Interviewer: The target is a zinc ribbon domain-containing protein from Methylotuvimicrobium, and this sequence may be just one domain of it: MKRCPCCNARLNDAPLCPRCGADLSRVLSCEQRAKQWLALSLQTLEAGHATIAAHAVKRSLSYRQTLEARIFREFLIRHQYGALYDSLARQDWPSARQTISNLHVLQGDNEALRRFQEFINHLSARSTNHSEPYSRWHLL
The starting binder is a nanobody: EVQLVESGGGLVQAGGSLRLSCVASGITVENSALAWYRQPPGNERDWVATILAGVTDYADSVKGRFTVSRDNAKNTLYLQMNSLEPEDTATYYCWDYINKIWGQGTLVTVSS

Structure prediction before any mutation:
């Protein structure tokens, strides 16, 4: 087998794909792998592990751009923006930073995420004094 | 063939440390979704920690005491266990979520 059926990497007789880690001694399609990773993404989100879920759906899409995984990625992006606003309202800067990191995994870098990061950096430096009162204008 | 082989278990006193290893073959740990589970004597297997793409998550009972890491050159997953308590006594297993493969397990006994 000259090329990995999942990621089209050159194999040169390797039993494992050097790029994607597929075990070529067993017959699995890229579609089957994509379904497995999507299932893991769904399970981990349900268990409250949104960071793992973000990485798992990205891995699913790297095997195959299935309609189901694309729909779930968009759902997870919306879910994570909701979580971001909740964490900002609570002034939970570690959770807000983690949620921004998850959004970077899902959609890549963009200006909105950079602005959120700068906003959190500014506010977290000030909120090391925990007596500072909460204010809605701190949420952008 | 996918195989996971755990090692590093043993007897340790409370407050001590151990590092467990899970050597993988048939997969690359760098590109895999792997976990540590443990089974206390007479009990069900409990989730301990998960690693995917360098991102880790831990059960509340082990946060701050246990650390997962990997050595991609040795294709090995590690579990560093610090501040061990008798309640940590269990057989520890490595798990591959995608291929649904368990290792054979390694016994950790924490004495008081």
């Amino acid at each position: 087998m000259k090329r990995c059926p999942c990621c089209n990497a050159r194999l040169n007789d390797a039993p494992l794909c050097p790029r994607c880690g597929a075990d070529l001694s067993r017959v699995l399609s890229c579609e089957q792998r994509a379904k497995q990773w999507l299932a893991l993404s769904l399970q981990t989100l349900e268990a409250g592990h949104a960071t793992i879920a973000a990485h798992a759906v990205k891995r699913s899409l790297s095997y195959r751009q299935t309609l189901e995984a694309r729909i779930f990625r968009e759902f997870l992006i919306r879910h994570q923006y909701g979580a971001l606003y909740d964490s900002l309202a609570r002034q939970d800067w570690p959770s807000a930073r983690q949620t921004i990191s998850n959004l970077h995994v899902l959609q890549g870098d963009n200006e909105a995420l950079r602005r959120f990061q700068e906003f959190i950096n500014h506010l977290s430096a000030r909120s090391t004094n925990h007596s500072e009162p909460y204010s809605r204008w701190h949420l952008l | 063939e996918v195989q996971l082989v755990e090692s590093g278990g043993g007897l340790v006193q409370a407050g001590g440390s151990l590092r467990l290893s899970c050597v993988a073959s048939g997969i690359t740990v760098e590109n895999s979704a792997l976990a540590w589970y443990r089974q206390p004597p007479g009990n069900e297997r409990d989730w301990v920690a998960t690693i995917l793409a360098g991102v880790t998550d831990y059960a509340d009972s082990v946060k701050g005491r246990f650390t997962v890491s990997r050595d991609n050159a040795k294709n090995t997953l590690y579990l560093q266990m610090n501040s061990l308590e008798p309640e940590d006594t269990a057989t520890y297993y490595c798990w591959d979520y995608i291929n649904k493969i368990w290792g054979q397990g390694t016994l950790v006994t924490v004495s008081s």
Where on the target does it sit?

Designer: On a mostly helical face. Arg33, Gln36, Trp37, Leu40 and Gln43 line one side, Thr51, Ile52, His55, Ala56 and Arg59 the other, and His49 lies in a loop. The binder's Leu52 rests on Trp37, Ile52, His55 and Ala56, and its Ile98 on Arg33, Gln36 and Trp37. Its Trp47, a framework residue, covers His49. Numbers simply count along each chain as shown, not by an antibody scheme. Every structure and every verdict on binding here comes from computation; none of it has been measured.

Interviewer: The first step is tryptophan in place of Asn31, in CDR1. Asn31 hydrogen-bonds to the target's Arg59 through its backbone. Is predicted binding preserved, improved or reduced?

Designer: Sharply reduced, by prediction, so the starting design remains the running best. The model can't place the variant with any confidence, so there are no new contacts to read. A likely reason is bulk: tryptophan is far larger than asparagine.

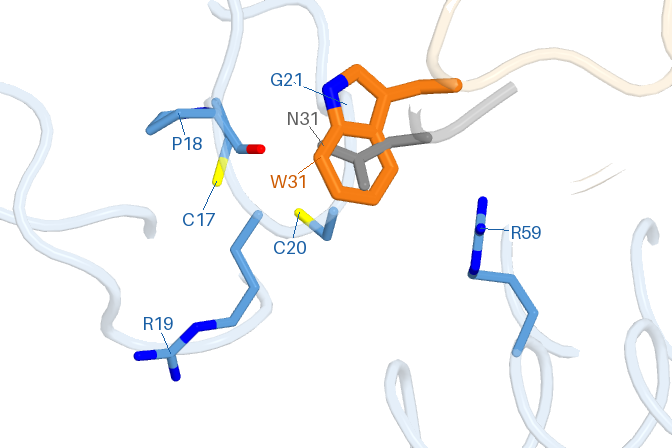
Tryptophan in place of the binder's Asn31 (old side chain gray, new one orange), near Arg59 and Cys17 to Gly21 of the target (blue). These views use one predicted model apiece and draw its polar contacts as dashes; a bond that most other predictions lack is treated as absent in the text.

Interviewer: Next, alanine in place of Val55, in CDR2. The valine touches the target's Thr51, Ile52 and His55. In short, what is the expected effect on binding?

Designer: It is expected to enhance binding, and Ala55 carries forward into the running best. Yet the new side chain keeps only the His55 contact. The contact list therefore doesn't explain the gain; perhaps a smaller residue simply sits more easily here.

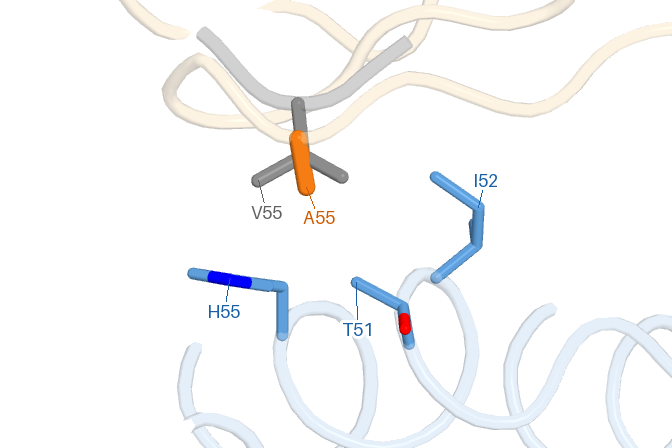
Alanine in place of the binder's Val55, beside Thr51, Ile52 and His55 of the target.

Interviewer: Now valine in place of Ile98, in CDR3. In the running best, that isoleucine lies against the target's Gln36, Trp37 and Leu40. What happens to binding?

Designer: Predicted binding decreases, and Ile98 stays. Valine still meets Gln36 and Trp37 but no longer reaches Leu40. It is one carbon shorter, which probably costs some greasy contact.

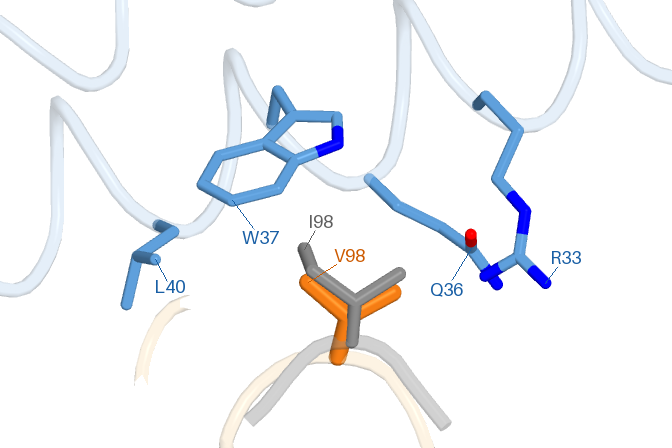
Valine in place of the binder's Ile98, near Arg33, Gln36, Trp37 and Leu40 of the target.

Interviewer: And phenylalanine at the same position, in place of Ile98 with its three neighbors? Does that give the target a stronger partner than the running best?

Designer: No, a weaker one, according to the model. Phenylalanine keeps all three neighbors, but the whole binder shifts. Asn31 loses its backbone hydrogen bond to Arg59, Asp57 loses its hydrogen bond to His49, and Leu52 comes away from His55. Asp57 gains a contact with Ile52. The larger, flat ring probably fits only if the rest moves. Ile98 stays again.

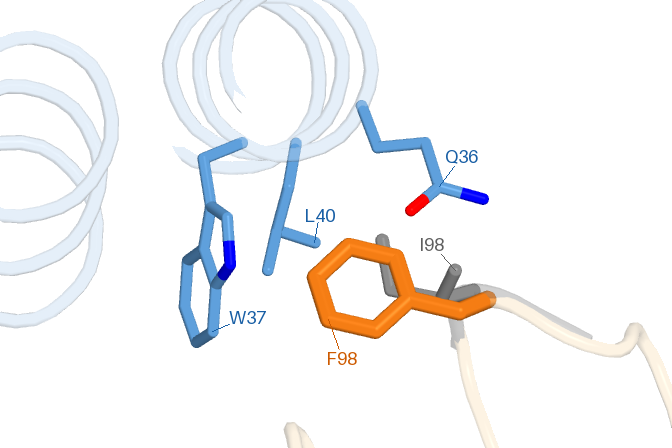
Phenylalanine in place of the binder's Ile98, with Gln36, Trp37 and Leu40 of the target.

Interviewer: The next mutation is aspartate in place of Ala53, in CDR2. The alanine touches only the target's His55. Is predicted binding preserved, improved or reduced?

Designer: Improved, by prediction, and Asp53 joins the running best. It keeps the contact with His55 and adds a salt bridge to Arg59. The likely reason is charge: a negative side chain now faces a positive one, where alanine has nothing to offer.

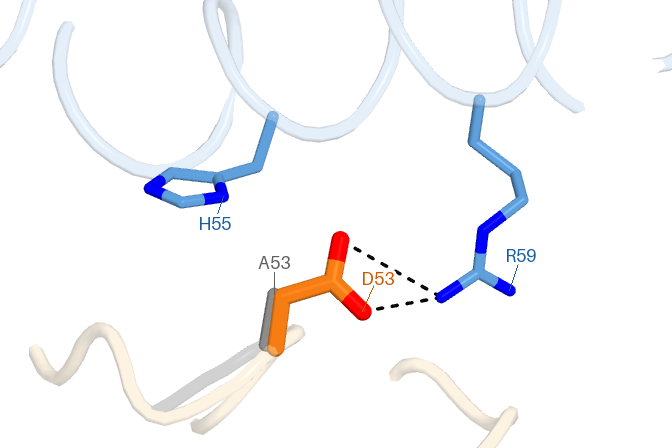
Aspartate in place of the binder's Ala53, facing His55 and Arg59 of the target.

Interviewer: Then leucine in place of Tyr97, in CDR3. The tyrosine leans on the target's Leu40. What is the expected effect?

Designer: Expected to enhance binding, so Leu97 is carried forward. It holds the same contact with Leu40, and elsewhere Asp57 now sits against His49. Leucine is smaller than tyrosine and has no polar hydroxyl, which probably suits a greasy neighbor better.

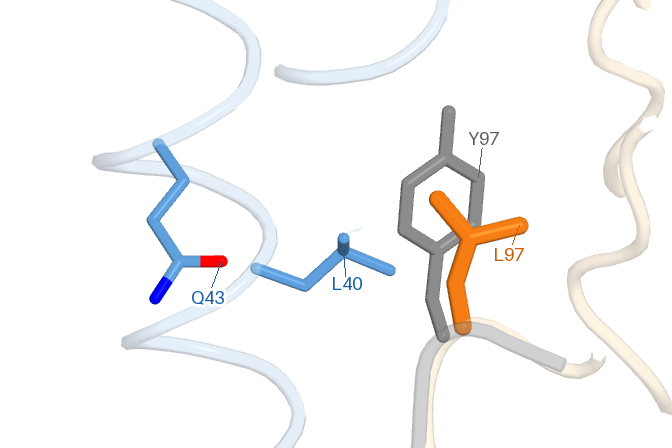
Leucine in place of the binder's Tyr97, near Leu40 and Gln43 of the target.

Interviewer: This step makes three mutations at once: lysine in place of Leu52, asparagine in place of Asp57 and phenylalanine in place of Ile98. Leu52 covers Trp37, Ile52, His55 and Ala56; Asp57 hydrogen-bonds to His49 and lies against it; Ile98 touches Gln36, Trp37 and Leu40. What happens to binding?

Designer: Predicted binding decreases by a large margin, and the running best is unchanged. The model offers no trustworthy placement, so no new contacts can be described. Phenylalanine at 98 already looked unfavorable alone, in an earlier background. Lysine would also put a charge where leucine meets mostly nonpolar surface. Still, the trio can't be split into separate shares of the loss.

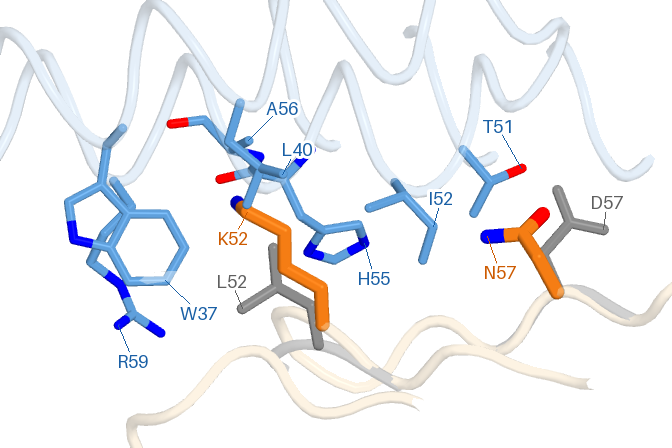
Lysine in place of the binder's Leu52 and asparagine in place of Asp57, around Trp37, His49's neighbor Thr51, Ile52, His55 and Arg59 of the target.

Interviewer: Another triple: histidine in place of Asn31, proline in place of Asp53 and isoleucine in place of Leu97. Asn31 gives Arg59 its backbone hydrogen bond, Asp53 touches His55 and bridges to Arg59, and Leu97 rests on Leu40. Does this make a stronger partner than the running best?

Designer: No, a much weaker one, by prediction, and all three are dropped. His31 keeps the backbone bond and adds side-chain contact with Arg59, including a hydrogen bond. Pro53, however, only grazes Trp37, His55 and Arg59, and Ile97 only grazes Leu40. Ile98 also loses Leu40. Losing the charge pair with Arg59 probably matters, but the three mutations aren't separated.

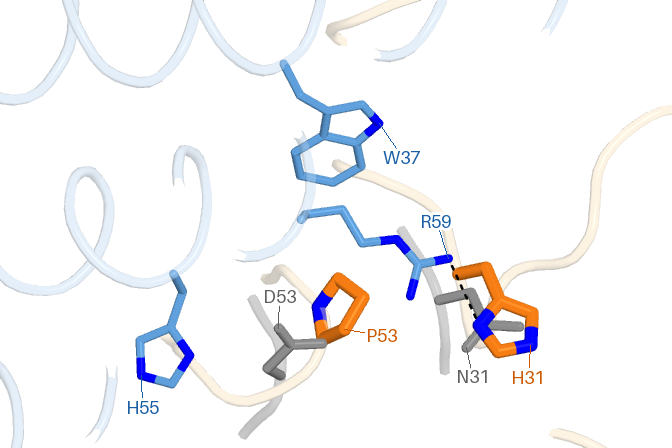
Histidine in place of the binder's Asn31 and proline in place of Asp53, near Trp37, His55 and Arg59 of the target.

Interviewer: Back to a single mutation: phenylalanine in place of Leu52, the residue over Trp37, Ile52, His55 and Ala56. Is predicted binding preserved, improved or reduced?

Designer: Reduced, by prediction; Leu52 stays. Phenylalanine still meets Trp37, His55 and Ala56, and reaches Arg59, but it gives up Ile52. The salt bridge between Asp53 and Arg59 also disappears. The bigger ring probably disturbs that neighboring charge pair.

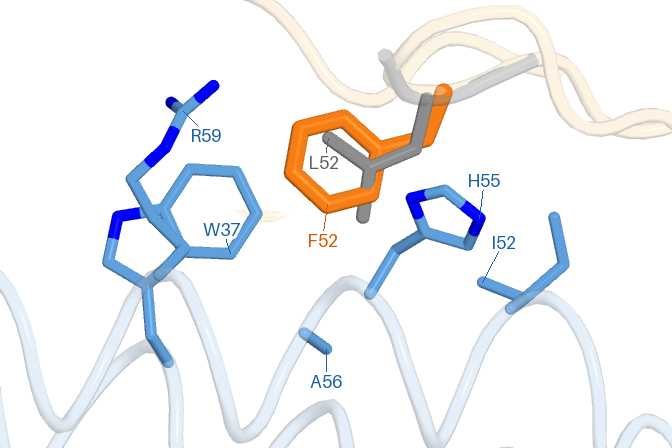
Phenylalanine in place of the binder's Leu52, among Trp37, Ile52, His55, Ala56 and Arg59 of the target.

Interviewer: What about aspartate in place of Asn31, whose backbone bonds to Arg59? What is the expected effect?

Designer: Expected to have almost no effect, so Asn31 is kept. The backbone hydrogen bond survives, and the new side chain makes no listed contact of its own. That probably explains the tie: the backbone does the work in both cases.

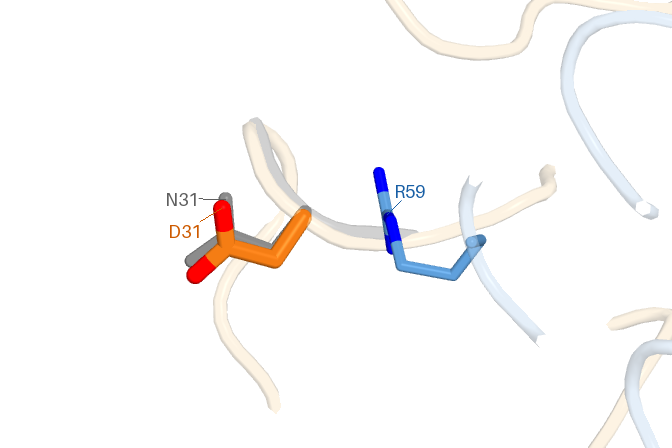
Aspartate in place of the binder's Asn31, near Arg59 of the target.

Interviewer: Serine in place of Gly54, in CDR2, comes next. The glycine has no steady contact with the target. What happens to binding?

Designer: Predicted binding stays about where it was, and the running best keeps Gly54. Serine only brushes His55, probably too little to matter.

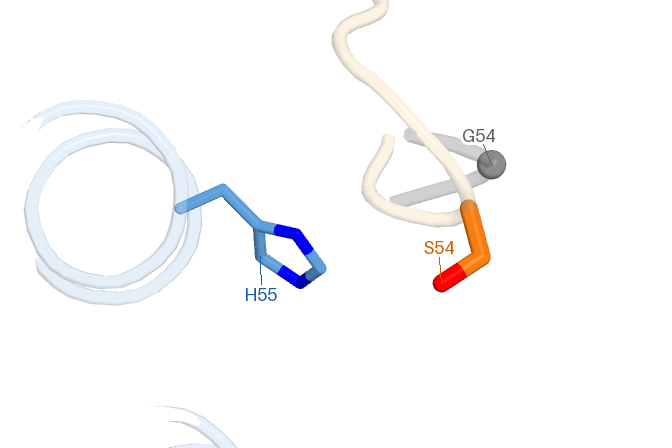
Serine in place of the binder's Gly54, near His55 of the target.

Interviewer: Alanine in place of Ser32, in CDR1, is the following step. The serine makes only slight contact with Trp37. Does the mutation give a stronger partner?

Designer: No, a roughly equivalent one, by prediction, so Ser32 remains for now. Alanine has the same slight contact with Trp37. The serine's hydroxyl seems to do little for the target.

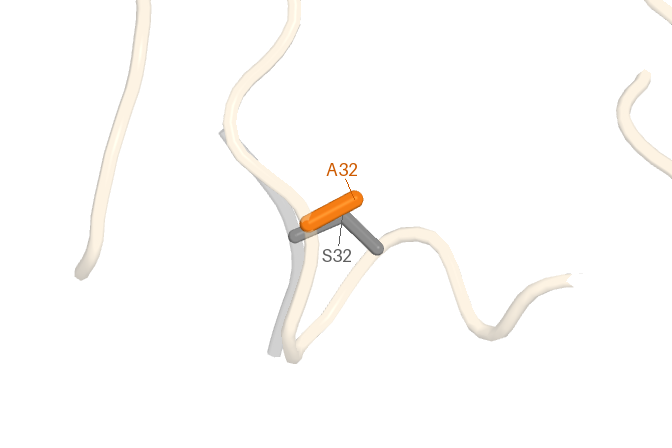
Alanine in place of the binder's Ser32, with no target residue close enough to be drawn.

Interviewer: Now arginine in place of Lys100, in CDR3, where the lysine just reaches Gln43. Is predicted binding preserved, improved or reduced?

Designer: Essentially preserved, by prediction, and Lys100 stays. Arginine has no steady contact with the target. Both side chains are positively charged, and the contact given up was marginal anyway.

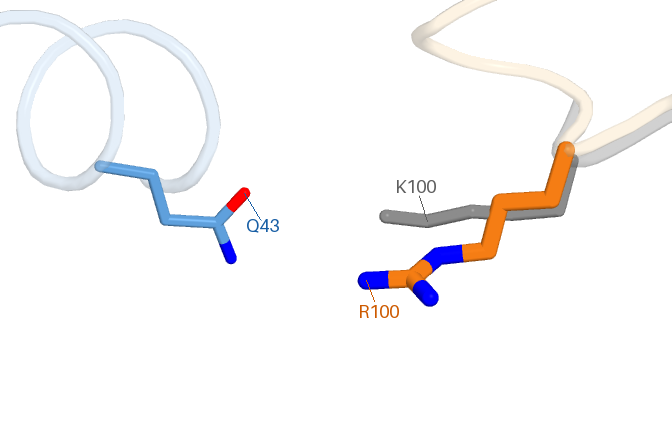
Arginine in place of the binder's Lys100, near Gln43 of the target.

Interviewer: This step combines alanine in place of Ser32, serine in place of Gly54 and glutamate in place of Asp57. Ser32 grazes Trp37, Gly54 has no steady contact, and Asp57 hydrogen-bonds to His49 and lies against it. What is the expected effect?

Designer: Expected to enhance binding, and all three mutations enter the running best. Glu57 loses the hydrogen bond but touches both His49 and Ile52, probably because it is longer. Ala32 and Ser54 still make only slight contacts, while Ala55 gains Thr51. Since the first two were each about neutral alone, Glu57 is the likeliest contributor, but it isn't tested by itself.

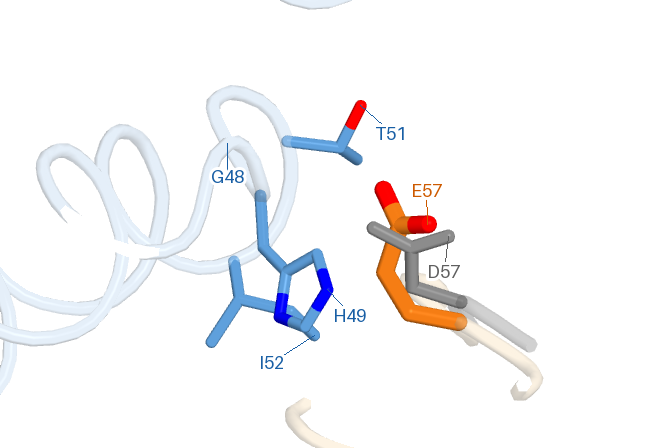
Glutamate in place of the binder's Asp57, near Gly48, His49, Thr51 and Ile52 of the target.

Interviewer: Next, proline in place of Leu97, which rests on Leu40. What happens to binding?

Designer: Predicted binding holds about level, so Leu97 stays. Proline keeps the contact with Leu40; it too is compact and nonpolar, which may be enough here.

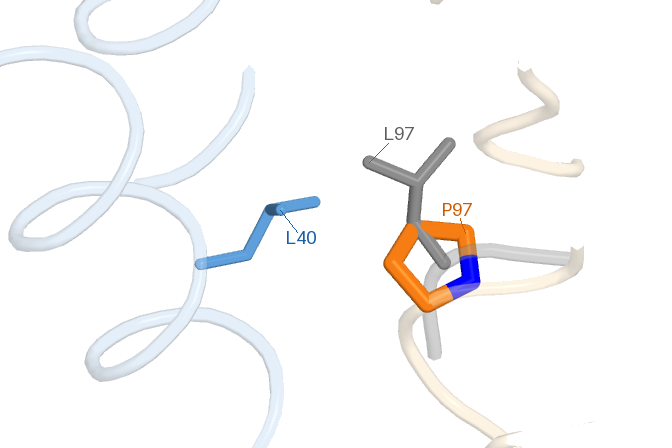
Proline in place of the binder's Leu97, against Leu40 of the target.

Interviewer: Which design stands at the end?

Designer: The one with Ala32, Asp53, Ser54, Ala55, Glu57 and Leu97. It is predicted to bind far better than the start, with a confidently modelled interface. Its sequence is: EVQLVESGGGLVQAGGSLRLSCVASGITVENAALAWYRQPPGNERDWVATILDSATEYADSVKGRFTVSRDNAKNTLYLQMNSLEPEDTATYYCWDLINKIWGQGTLVTVSS

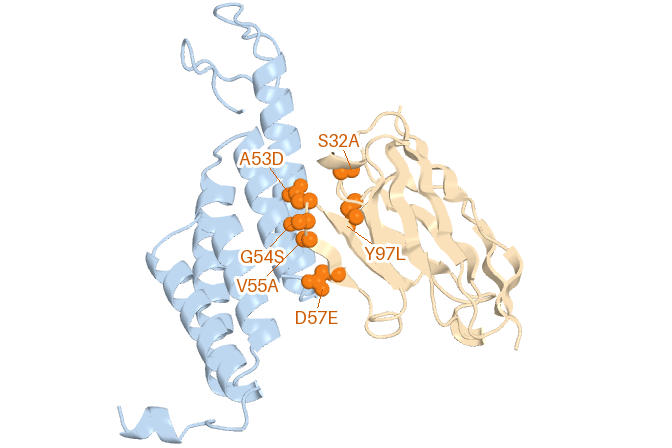
The whole final complex, with the target in pale blue, the binder in pale orange and the side chains that differ from the start as orange spheres.

Interviewer: What does this target want from a binder?

Designer: The predictions favor a greasy center with charge at its edge. At 52, keep leucine over Trp37, Ile52, His55 and Ala56; phenylalanine looks worse, and lysine appears only in a failed triple. At 98, keep isoleucine: valine falls short of Leu40, and phenylalanine shifts the pose. At 97, a compact nonpolar residue suits Leu40; leucine beats tyrosine and proline matches it, while isoleucine is seen only in a poor combination.

At 53, aspartate pairs with Arg59, so avoid giving up that charge. At 55, small alanine is favored over valine, though the contacts don't say why. At 57, glutamate looks promising across His49 and Ile52, with the doubt that it arrives alongside two other mutations. At 31, the backbone bond to Arg59 counts most: asparagine and aspartate serve equally, and tryptophan is best avoided. Positions 32, 54 and 100 seem tolerant of the single changes tried, so effort is better spent elsewhere.